# Mutating a minibinder against a Thermocladium FHA domain-containing protein

The target is an FHA domain-containing protein from Thermocladium.

Target sequence: MSSGETIDAKNLRDETRRAEEKGGKIVITFVEIPLDSIKSTKVEIDPDIMEEITIGRAPDNMVVVPDMTVSRHHAVLSIGERGEMILKDLSSKNGTYMMINGAFSKIEKQEVYDGALIKLGLYTIIKINRQPRATPP

Starting binder: QVLYSMSNSPYGGVSEKLELLDNLNFLFIVTDKNGNVYTEEVKPKKSPKKSFKKIFKKFKKFVKKFE

Co-folded model of the target and the binder:
């Protein structure tokens, strides 16, 4: 029977450590996009250091989307303490949509499931997946 | 540890990768259209997490040089 001394739960370090253990990698696949050269390519992101993933047409985004109907700073994907993915539209011009029951539904702030299809603006569709790291110890 | 990768950058078709090394430095890796590999190792001024935004900006600037 293990003692309680193996877990340092007394201070804010535990909250920081727990936030850093947010699940596997985030994989964003360009399913449809006007620029054919990046269609089907993937962006892989480790959420332990990058807790917010910026998405937009401007080159200063982490996920750069070369589609003129996508706002320069279009959306943000945030990773919560338990690994949940939350996608927030940043008041984009043409909206952010998630595939729900066979149709794209407009979202403002929405939890995103593993494998979700997201439409950004009028043409770009991305798929958001998690890749498990390793079996927990 | 690979923190970010994209196999075909929208700015010129280069492959880009950002790694966190065991010594806590960041490694920038670009493979150009011809297959030439360019790297730069950057020491963060603070912890990797606190430095990440500045490092990511430097990384994108590094990538742009090869596009």
């Amino acid at each position: 029977m293990s003692s309680g001394e193996t877990i340092d739960a007394k201070n804010l370090r535990d909250e920081t450590r727990r936030a850093e253990e947010k699940g596997g990698k985030i994989v964003i696949t360009f399913v449809e996009i006007p620029l054919d050269s990046i269609k089907s390519t993937k962006v892989e992101i480790d959420p332990d250091i990058m807790e917010e993933i910026t998405i937009g047409r401007a080159p200063d985004n982490m996920v750069v989307v070369p589609d003129m109907t996508v706002s320069r700073h279009h959306a943000v994907l945030s990773i919560g303490e338990r690994g949940e993915m939350i996608l927030k539209d940043l008041s984009s011009k043409n909206g952010t949509y998630m595939m729900i029951n066979g149709a794209f539904s407009k979202i403002e702030k929405q939890e995103v499931y593993d494998g979700a299809l997201i439409k950004l603006g009028l043409y770009t569709i991305i798929k958001i997946n998690r890749q498990p790291r390793a079996t927990p110890p | 540890q690979v923190l970010y990768s994209m196999s075909n950058s929208p700015y010129g078709g280069v492959s880009e990768k950002l790694e966190l090394l065991d010594n806590l430095n960041f490694l920038f890796i670009v493979t150009d259209k011809n297959g030439n590999v360019y790297t730069e190792e950057v020491k963060p001024k603070k912890s990797p997490k606190k430095s990440f935004k500045k490092i990511f900006k430097k990384f994108k600037k590094f990538v742009k040089k090869f596009e």

All the structures and outcomes here are computed predictions, and none is an experimental measurement.

## 1. Y11P

Against the starting design, Y11P is predicted to leave binding about unchanged. Binder Tyr11 sits in a loop and rests against target Pro59 and Val64, whereas proline only grazes target Ser40.

The pose also shifts. The binder's first strand gains hydrogen bonds to target Lys42 and Glu44, while its helix loses a salt bridge to target Glu51 and contact with target Ile49. Those changes may roughly cancel. Tyr11 stays.

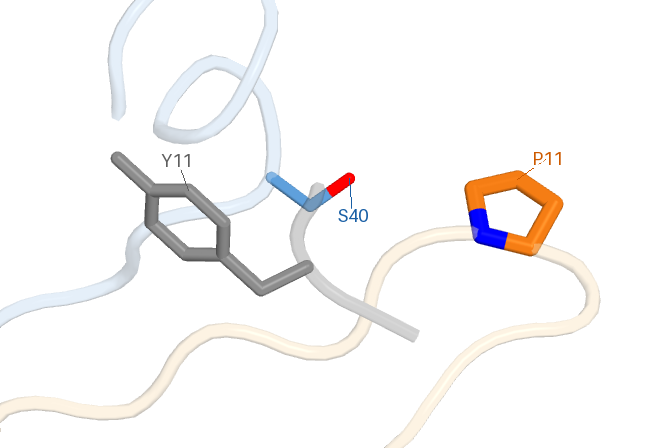
Y11P near target Ser40, with the old binder laid onto the new pose, the old side chain in gray, the new one in orange and the target residue in blue. Each close-up shows one of several predicted models, with close polar atoms joined by dashes; the text goes by what most predictions agree on, which may be fewer bonds.

## 2. F52I

The way I read the prediction, F52I is a gain for binding over the starting design. Phe52, on the binder's helix, lies against target Ile49, Met50 and Met62. Isoleucine keeps Ile49 and Met50 but no longer reaches Met62.

Meanwhile, binder Tyr4 and Phe56 pick up target Met50, and binder Lys49 meets target Ile49. My inference is that a smaller, branched side chain lets its neighbors settle more closely around this hydrophobic patch. F52I is carried forward.

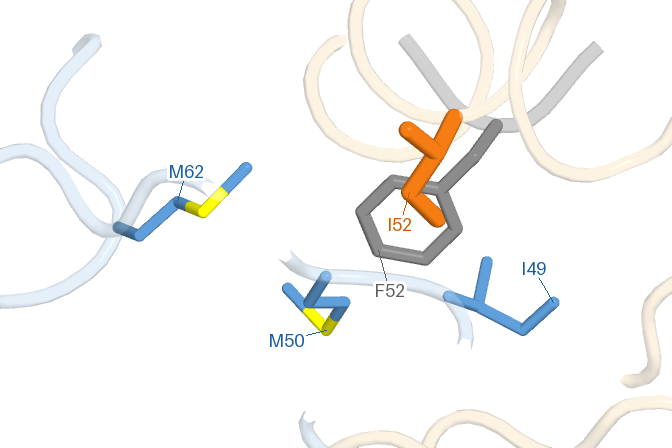
F52I beside target Ile49, Met50 and Met62.

## 3. M6F

Predicted binding strength for the M6F mutant is higher than for the best design so far. On the binder's first strand, Met6 contacts target Phe30, Ile38 and Val43. Phenylalanine keeps Phe30 and Val43 and trades Ile38 for Val64.

Binder Tyr4 also gains target Met62, and binder Ser7 forms hydrogen bonds to the backbone of target Lys42. A rigid ring probably fills this nonpolar spot better than flexible methionine, helping to seat the strand. M6F is kept alongside F52I.

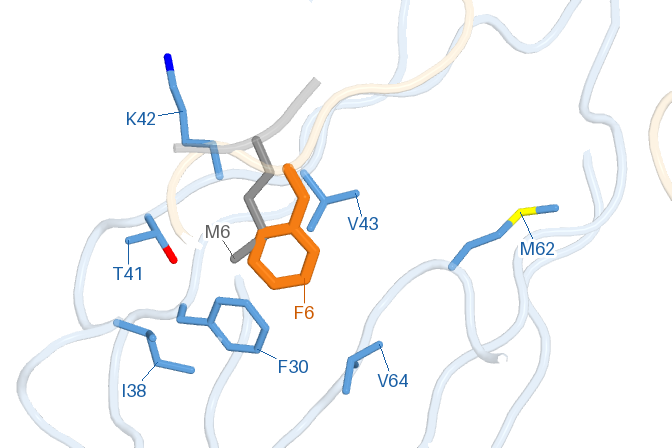
M6F among target residues including Phe30, Ile38, Val43 and Val64.

## 4. Y4F+I52F

Against the best design so far, Y4F+I52F is predicted to make a poorer binder. Tyr4, on the binder's first strand, touches target Val43, Met50 and Met62 and hydrogen-bonds to the Met62 backbone. Phenylalanine keeps the nonpolar contacts and adds target Ile45, but has no hydroxyl for that bond.

Restoring binder Phe52 recovers its contact with target Met62, while binder Phe56 loses target Met50. Since this reverses an earlier gain, I can't pin the loss on the missing hydroxyl. Neither mutation is kept.

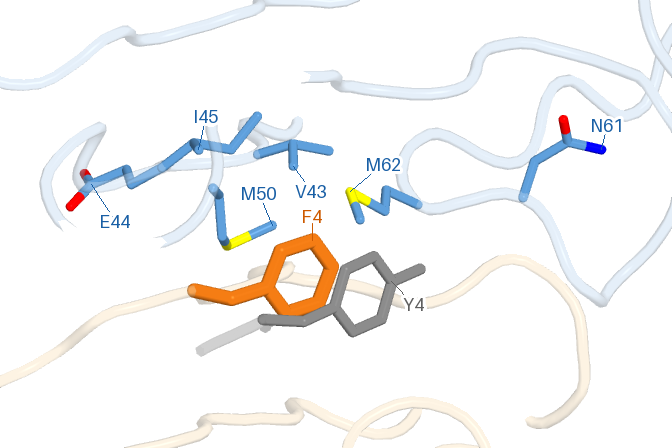
Y4F with target residues including Val43, Ile45, Met50 and Met62.

## 5. S5D+K60L

As I see it, S5D+K60L is a predicted loss for binding. On the binder's strand, Asp5 keeps serine's backbone hydrogen bond with target Glu44 but puts a negative charge beside that glutamate. On the helix, binder Lys60 hydrogen-bonds to the backbone of target Asn61, and leucine replaces this with a contact to target Asp60.

Binder Ser7 and Asn8 also lose their bonds to the target backbone, although binder Lys53 gains a salt bridge to target Glu52. Charge repulsion and the lost bonds are both plausible causes. The pair is dropped.

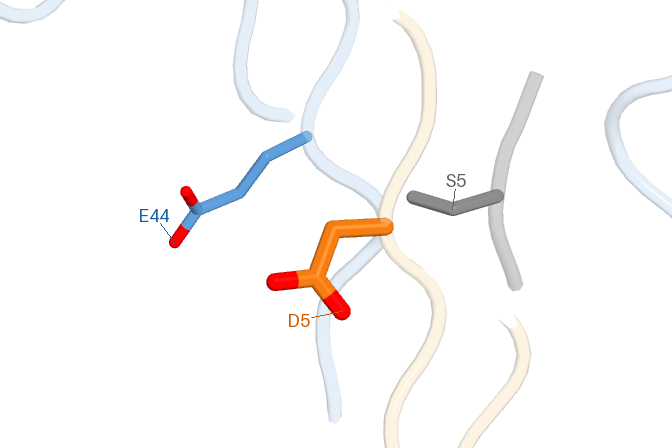
S5D next to target Glu44.

## 6. S7A

Computed binding strength for the S7A mutant seems level with the best design so far. Ser7, on the binder's first strand, hydrogen-bonds to the backbone of target Lys42. Alanine merely brushes target Thr41 and Lys42, and binder Asn8 loses contact with Thr41. This end of the strand pairing apparently contributes little. The design keeps Ser7.

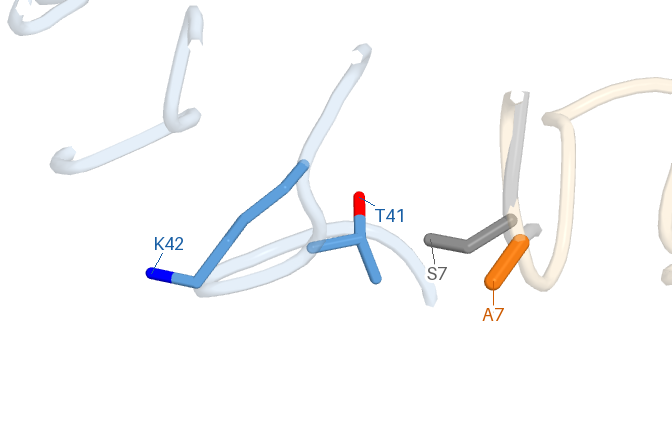
S7A alongside target Thr41 and Lys42.

## 7. Y4I

Compared with the best design so far, Y4I is predicted to give a far poorer binder. Isoleucine keeps target Val43 and Met50 and adds Ile45, but loses both tyrosine's contact with Met62 and its hydrogen bond to that residue's backbone.

The effect spreads along the strand, with binder Leu3 losing its packing against target Asp46 and binder Phe6 losing target Phe30. Being hydrophobic is evidently not enough at position 4, where tyrosine's reach and polar tip probably matter. Tyr4 stays.

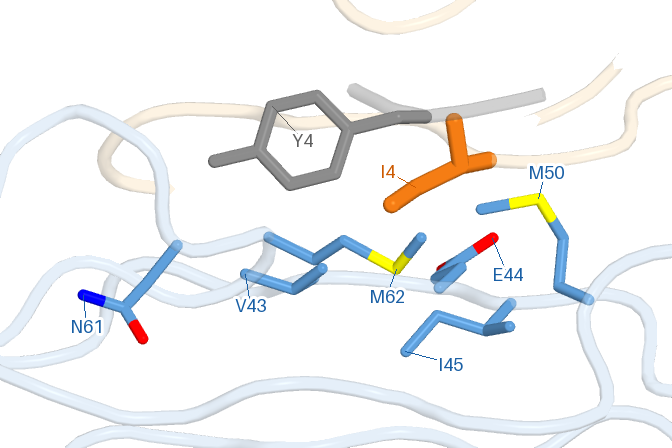
Y4I among target residues including Val43, Ile45, Met50 and Met62.

## 8. L3N+P10N

I read L3N+P10N as a large predicted loss for binding. Beforehand, Leu3 on the binder's strand pairs its backbone with target Asp46 and leans on Asp46 and Ile49. Pro10, in the binder's loop, nestles against target Ile38, Val64 and Pro66.

The mutant cannot be placed reliably on the target, so there are no new contacts to interpret. Polar asparagines plausibly suit these largely nonpolar spots poorly, but either could be responsible. Both are discarded.

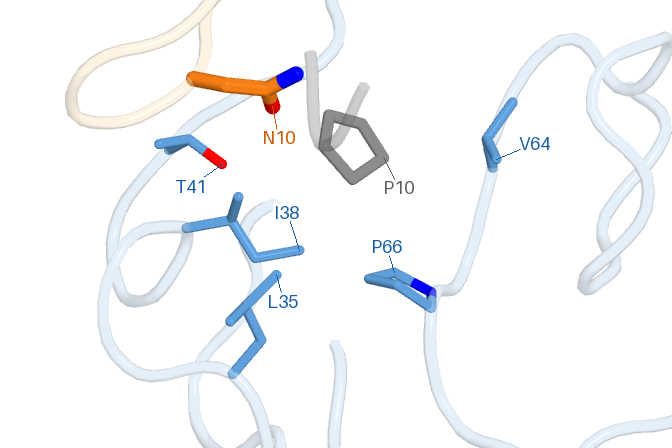
P10N, with the mutant laid onto the earlier design's pose, near target residues including Ile38, Val64 and Pro66.

## 9. F6Y

Modelled binding strength for the F6Y mutant is about equal to that of the best design so far. Tyrosine retains the ring's contacts with target Phe30, Val43 and Val64, adds Thr41, and hydrogen-bonds to the Val64 backbone.

A hydroxyl has to give up water to enter an interface, so the new bond may only repay that cost. Phe6 is retained.

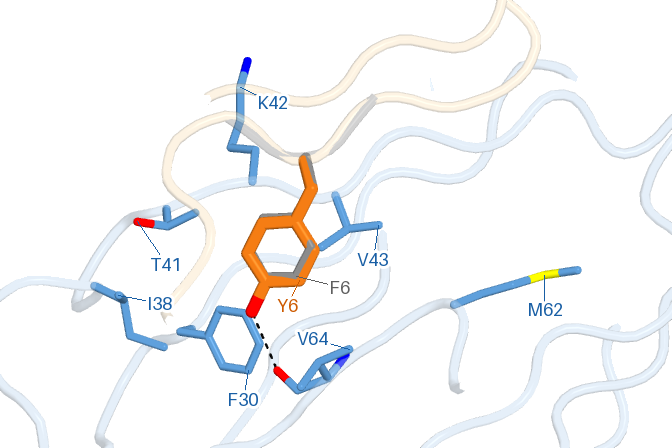
F6Y with target residues including Phe30, Thr41, Val43 and Val64.

## 10. L3I+N8S

Against the best design so far, L3I+N8S is expected to leave binding much the same. Binder Ile3 does what leucine does, keeping the backbone bond to target Asp46 and the contacts with Asp46 and Ile49. In the loop, binder Ser8 still touches target Thr41 but lacks asparagine's bond to the backbone of target Ser37. Binder Leu20 gains target Ile49.

Preserving the hydrophobic character of position 3 may be why the pair is tolerated. Neither mutation is adopted.

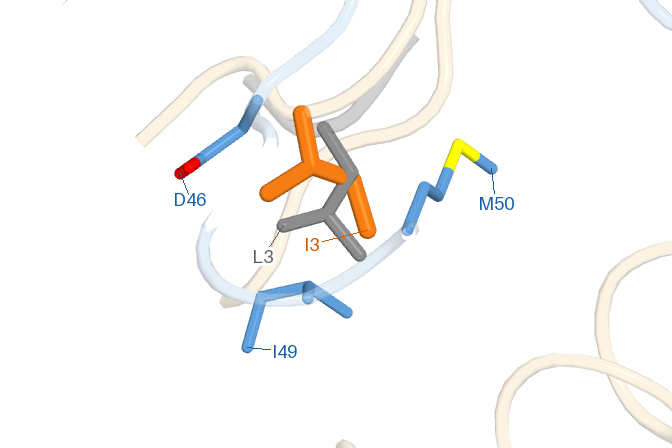
L3I beside target Asp46, Ile49 and Met50.

## 11. P48L+F56Y

To my eye, P48L+F56Y is a heavy loss for predicted binding. Both sites are on the binder's helix. Leu48 makes real contact with target Ile49, which proline only skims. Binder Tyr56 keeps phenylalanine's contacts with target Met50 and Met62 and adds a hydrogen bond to the Asn61 backbone.

Elsewhere, binder Pro10 loses target Ile38, but the contacts don't explain a drop this large or show which mutation causes it. The pair is left behind.

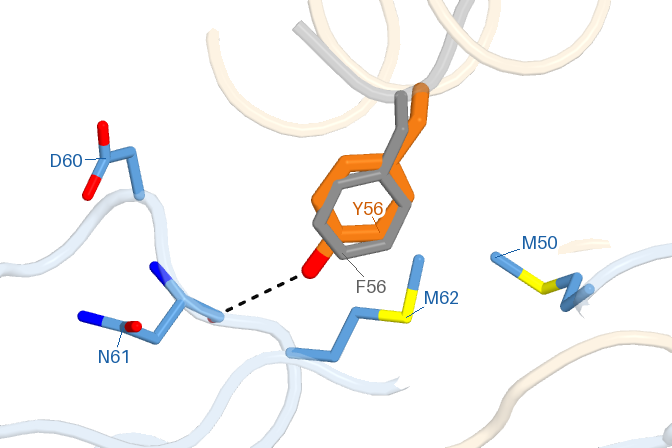
F56Y near target Met50, Asp60, Asn61 and Met62.

## 12. Y4M+F56K

Predicted binding strength for the Y4M+F56K mutant is far lower than for the best design so far. Binder Met4 keeps target Val43 and Met62 but loses Met50 and the bond to the Met62 backbone. Binder Lys56 still lies along target Met50 and Met62 and adds a bond to the backbone of target Glu52. Binder Pro10 again loses target Ile38.

Removing both rings and bringing a charge to the methionine patch probably spoils the fit, though the effects can't be separated. Neither mutation is kept.

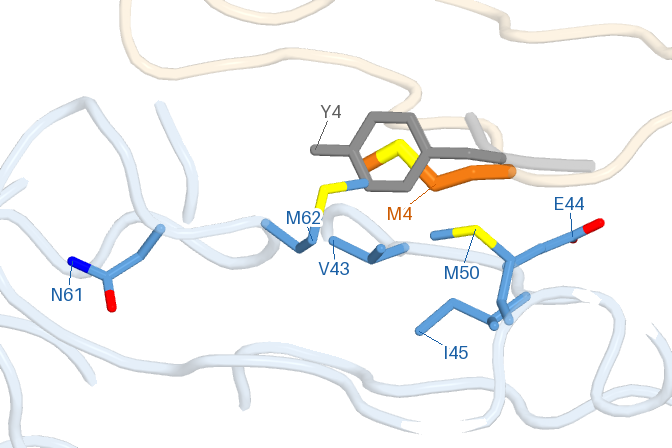
Y4M with target residues including Val43, Met50 and Met62.

## 13. L3A+F56I

Relative to the best design so far, L3A+F56I is predicted to yield a weaker binder. Binder Ala3 keeps its backbone bond with target Asp46 and touches Ile49 and Met50, but gives up leucine's packing against Asp46. Binder Ile56 meets the same target methionines as phenylalanine.

Binder Gln1, Phe6 and Leu20 gain contacts, while binder Ser7 loses its bonds to target Lys42 and binder Pro10 leaves target Ile38. I suspect the smaller side chains bury less surface despite touching similar partners. Both mutations are dropped.

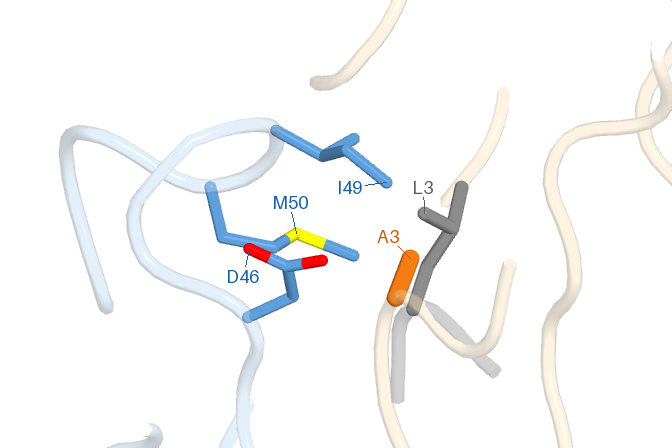
L3A next to target Asp46, Ile49 and Met50.

## 14. S7K+S15D

The way I see it, S7K+S15D is a predicted gain for binding. Binder Lys7 gives up serine's bonds to target Lys42 and only grazes Thr41 and Lys42. Position 15, on the binder's second strand, has no consistent target contact before or after.

The new contacts are elsewhere: binder Leu3 reaches target Met50, binder Tyr11 reaches target Pro66, and binder Lys53 forms a salt bridge with target Glu52. Binder Asn8 loses target Thr41. The benefit looks indirect, and I can't credit either mutation alone. Both are carried forward.

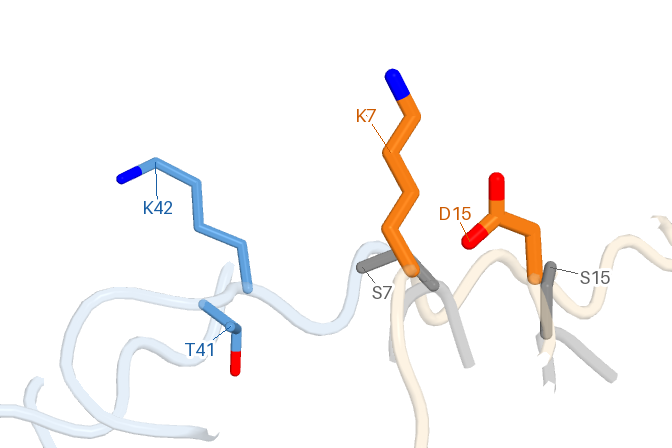
S7K+S15D, shown with target Thr41 and Lys42.

## 15. N23S

Computed binding strength for the N23S mutant is lower than for the best design so far. Neither asparagine nor serine makes lasting contact with the target from this binder loop. Even so, binder Leu3 loses target Met50, and binder Tyr11 loses a hydrogen bond to the backbone of target Arg57.

Asparagine often supports tight turns, so an effect on the binder's own shape is possible, but the contacts give no direct explanation. Asn23 stays.

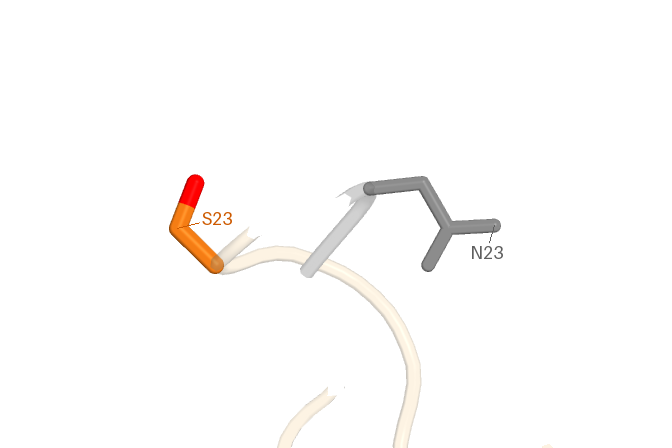
N23S, with the old binder laid onto the new pose and no target residue close enough to draw.

## 16. I55T

Against the best design so far, I55T is predicted to make little difference to binding. This binder helix position does not steadily engage the target with either side chain, which probably explains why a smaller, more polar residue is tolerated. Ile55 remains.

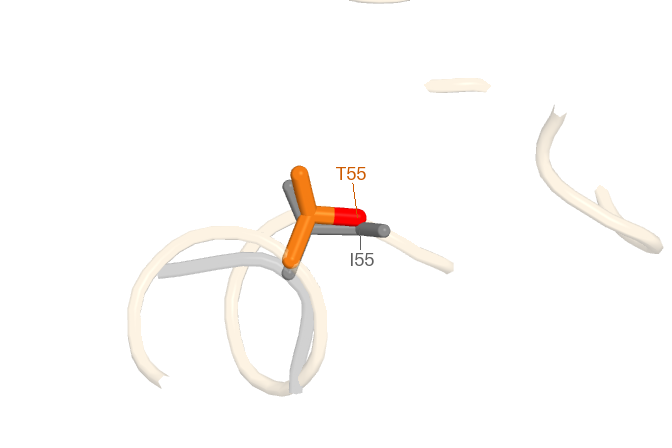
I55T, with no target residue near enough to show.

## 17. P10E

My reading is that P10E is a large predicted loss for binding. Binder Pro10 sits against target Ile38, Val64 and Pro66, while glutamate finds no stable partner. Binder Phe6 also loses target Val64 and binder Asn8 loses its bond to target Ser37, although binder Tyr11 now touches that serine.

A flexible, charged side chain is a poor match for this nonpolar surface, and proline's rigidity may also help hold the loop in place. Pro10 is retained.

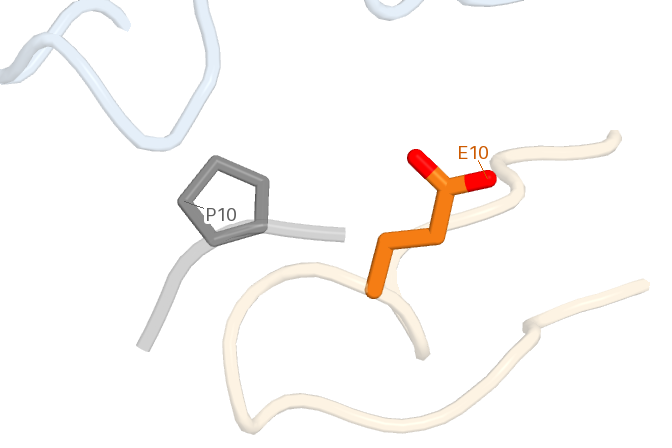
P10E, with the old binder laid onto the new pose and no target residue within drawing range.

## 18. K53Q

Expected binding strength for the K53Q mutant seems on a par with the best design so far. Lys53, on the binder's helix, forms a salt bridge with target Glu52, while glutamine holds no regular contact. Binder Leu3 also loses target Met50.

Salt bridges often add little when water competes for the charges, which may be the case here. Lys53 stays.

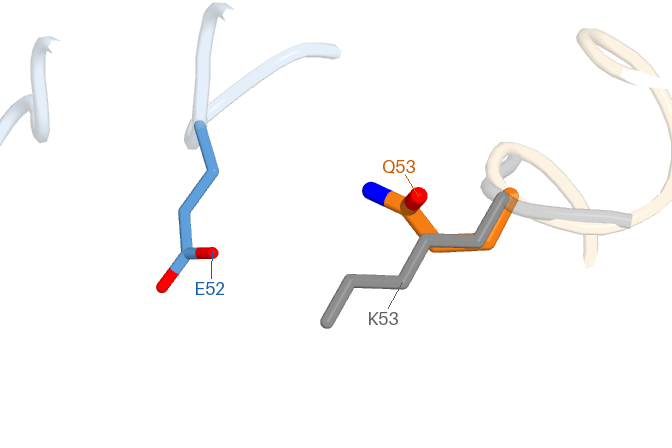
K53Q near target Glu52.

## 19. V2E

Compared with the best design so far, V2E is predicted to leave binding essentially unchanged. Val2, on the binder's first strand, has only glancing contact with target Asp46. Glutamate brings a like charge near target Glu44, and binder Leu3 loses target Met50.

The long side chain may have enough access to water to soften the repulsion. V2E is not adopted.

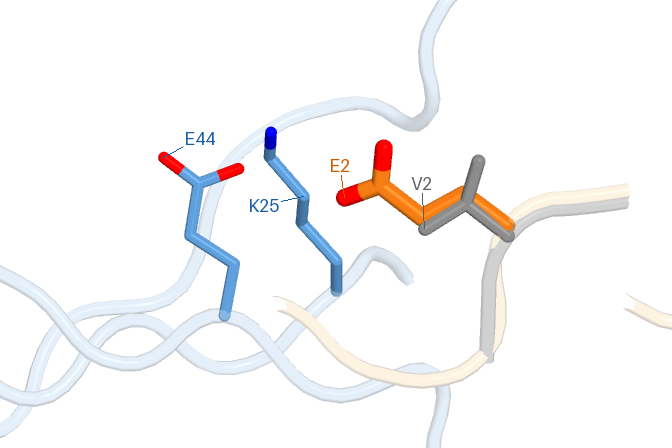
V2E with target Lys25 and Glu44.

## The final design

The best design overall is mutant 14, carrying M6F+S7K+S15D+F52I. It is predicted to bind far better than the starting design, and its interface is modelled with confidence.

Final binder: QVLYSFKNSPYGGVDEKLELLDNLNFLFIVTDKNGNVYTEEVKPKKSPKKSIKKIFKKFKKFVKKFE

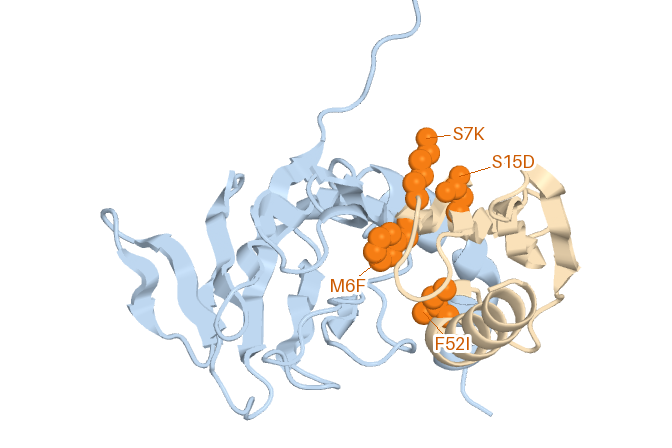
The whole final complex, with the target in pale blue, the binder in pale orange and the side chains that differ from the start as orange spheres.

## What this target wants from a binder

The predictions favor a binder strand that pairs its backbone with target Glu44 and Asp46 and presents substantial hydrophobic side chains. Binder position 3 suits leucine, and apparently isoleucine, against target Ile49. Position 4 favors tyrosine, which spans target Val43, Met50 and Met62 and bonds to the Met62 backbone. Position 6 favors phenylalanine or tyrosine against target Phe30, Val43 and Val64.

In the binder's loop, the predictions favor Pro10 against target Ile38, Val64 and Pro66. On its helix, they prefer isoleucine to phenylalanine at position 52, over target Ile49 and Met50. Binder Phe56 is the safest choice over the target's methionines, although its replacements only appear alongside other mutations. S7K+S15D and binder Asn23 are also favored despite making little or no direct contact.

The changes to avoid are removing the ring at binder position 4, putting polar or charged residues on the nonpolar patches and, less certainly, placing an acid at binder position 5 beside target Glu44. Peripheral hydrogen bonds and salt bridges often come and go with little effect, so the predictions favor getting a close hydrophobic fit first.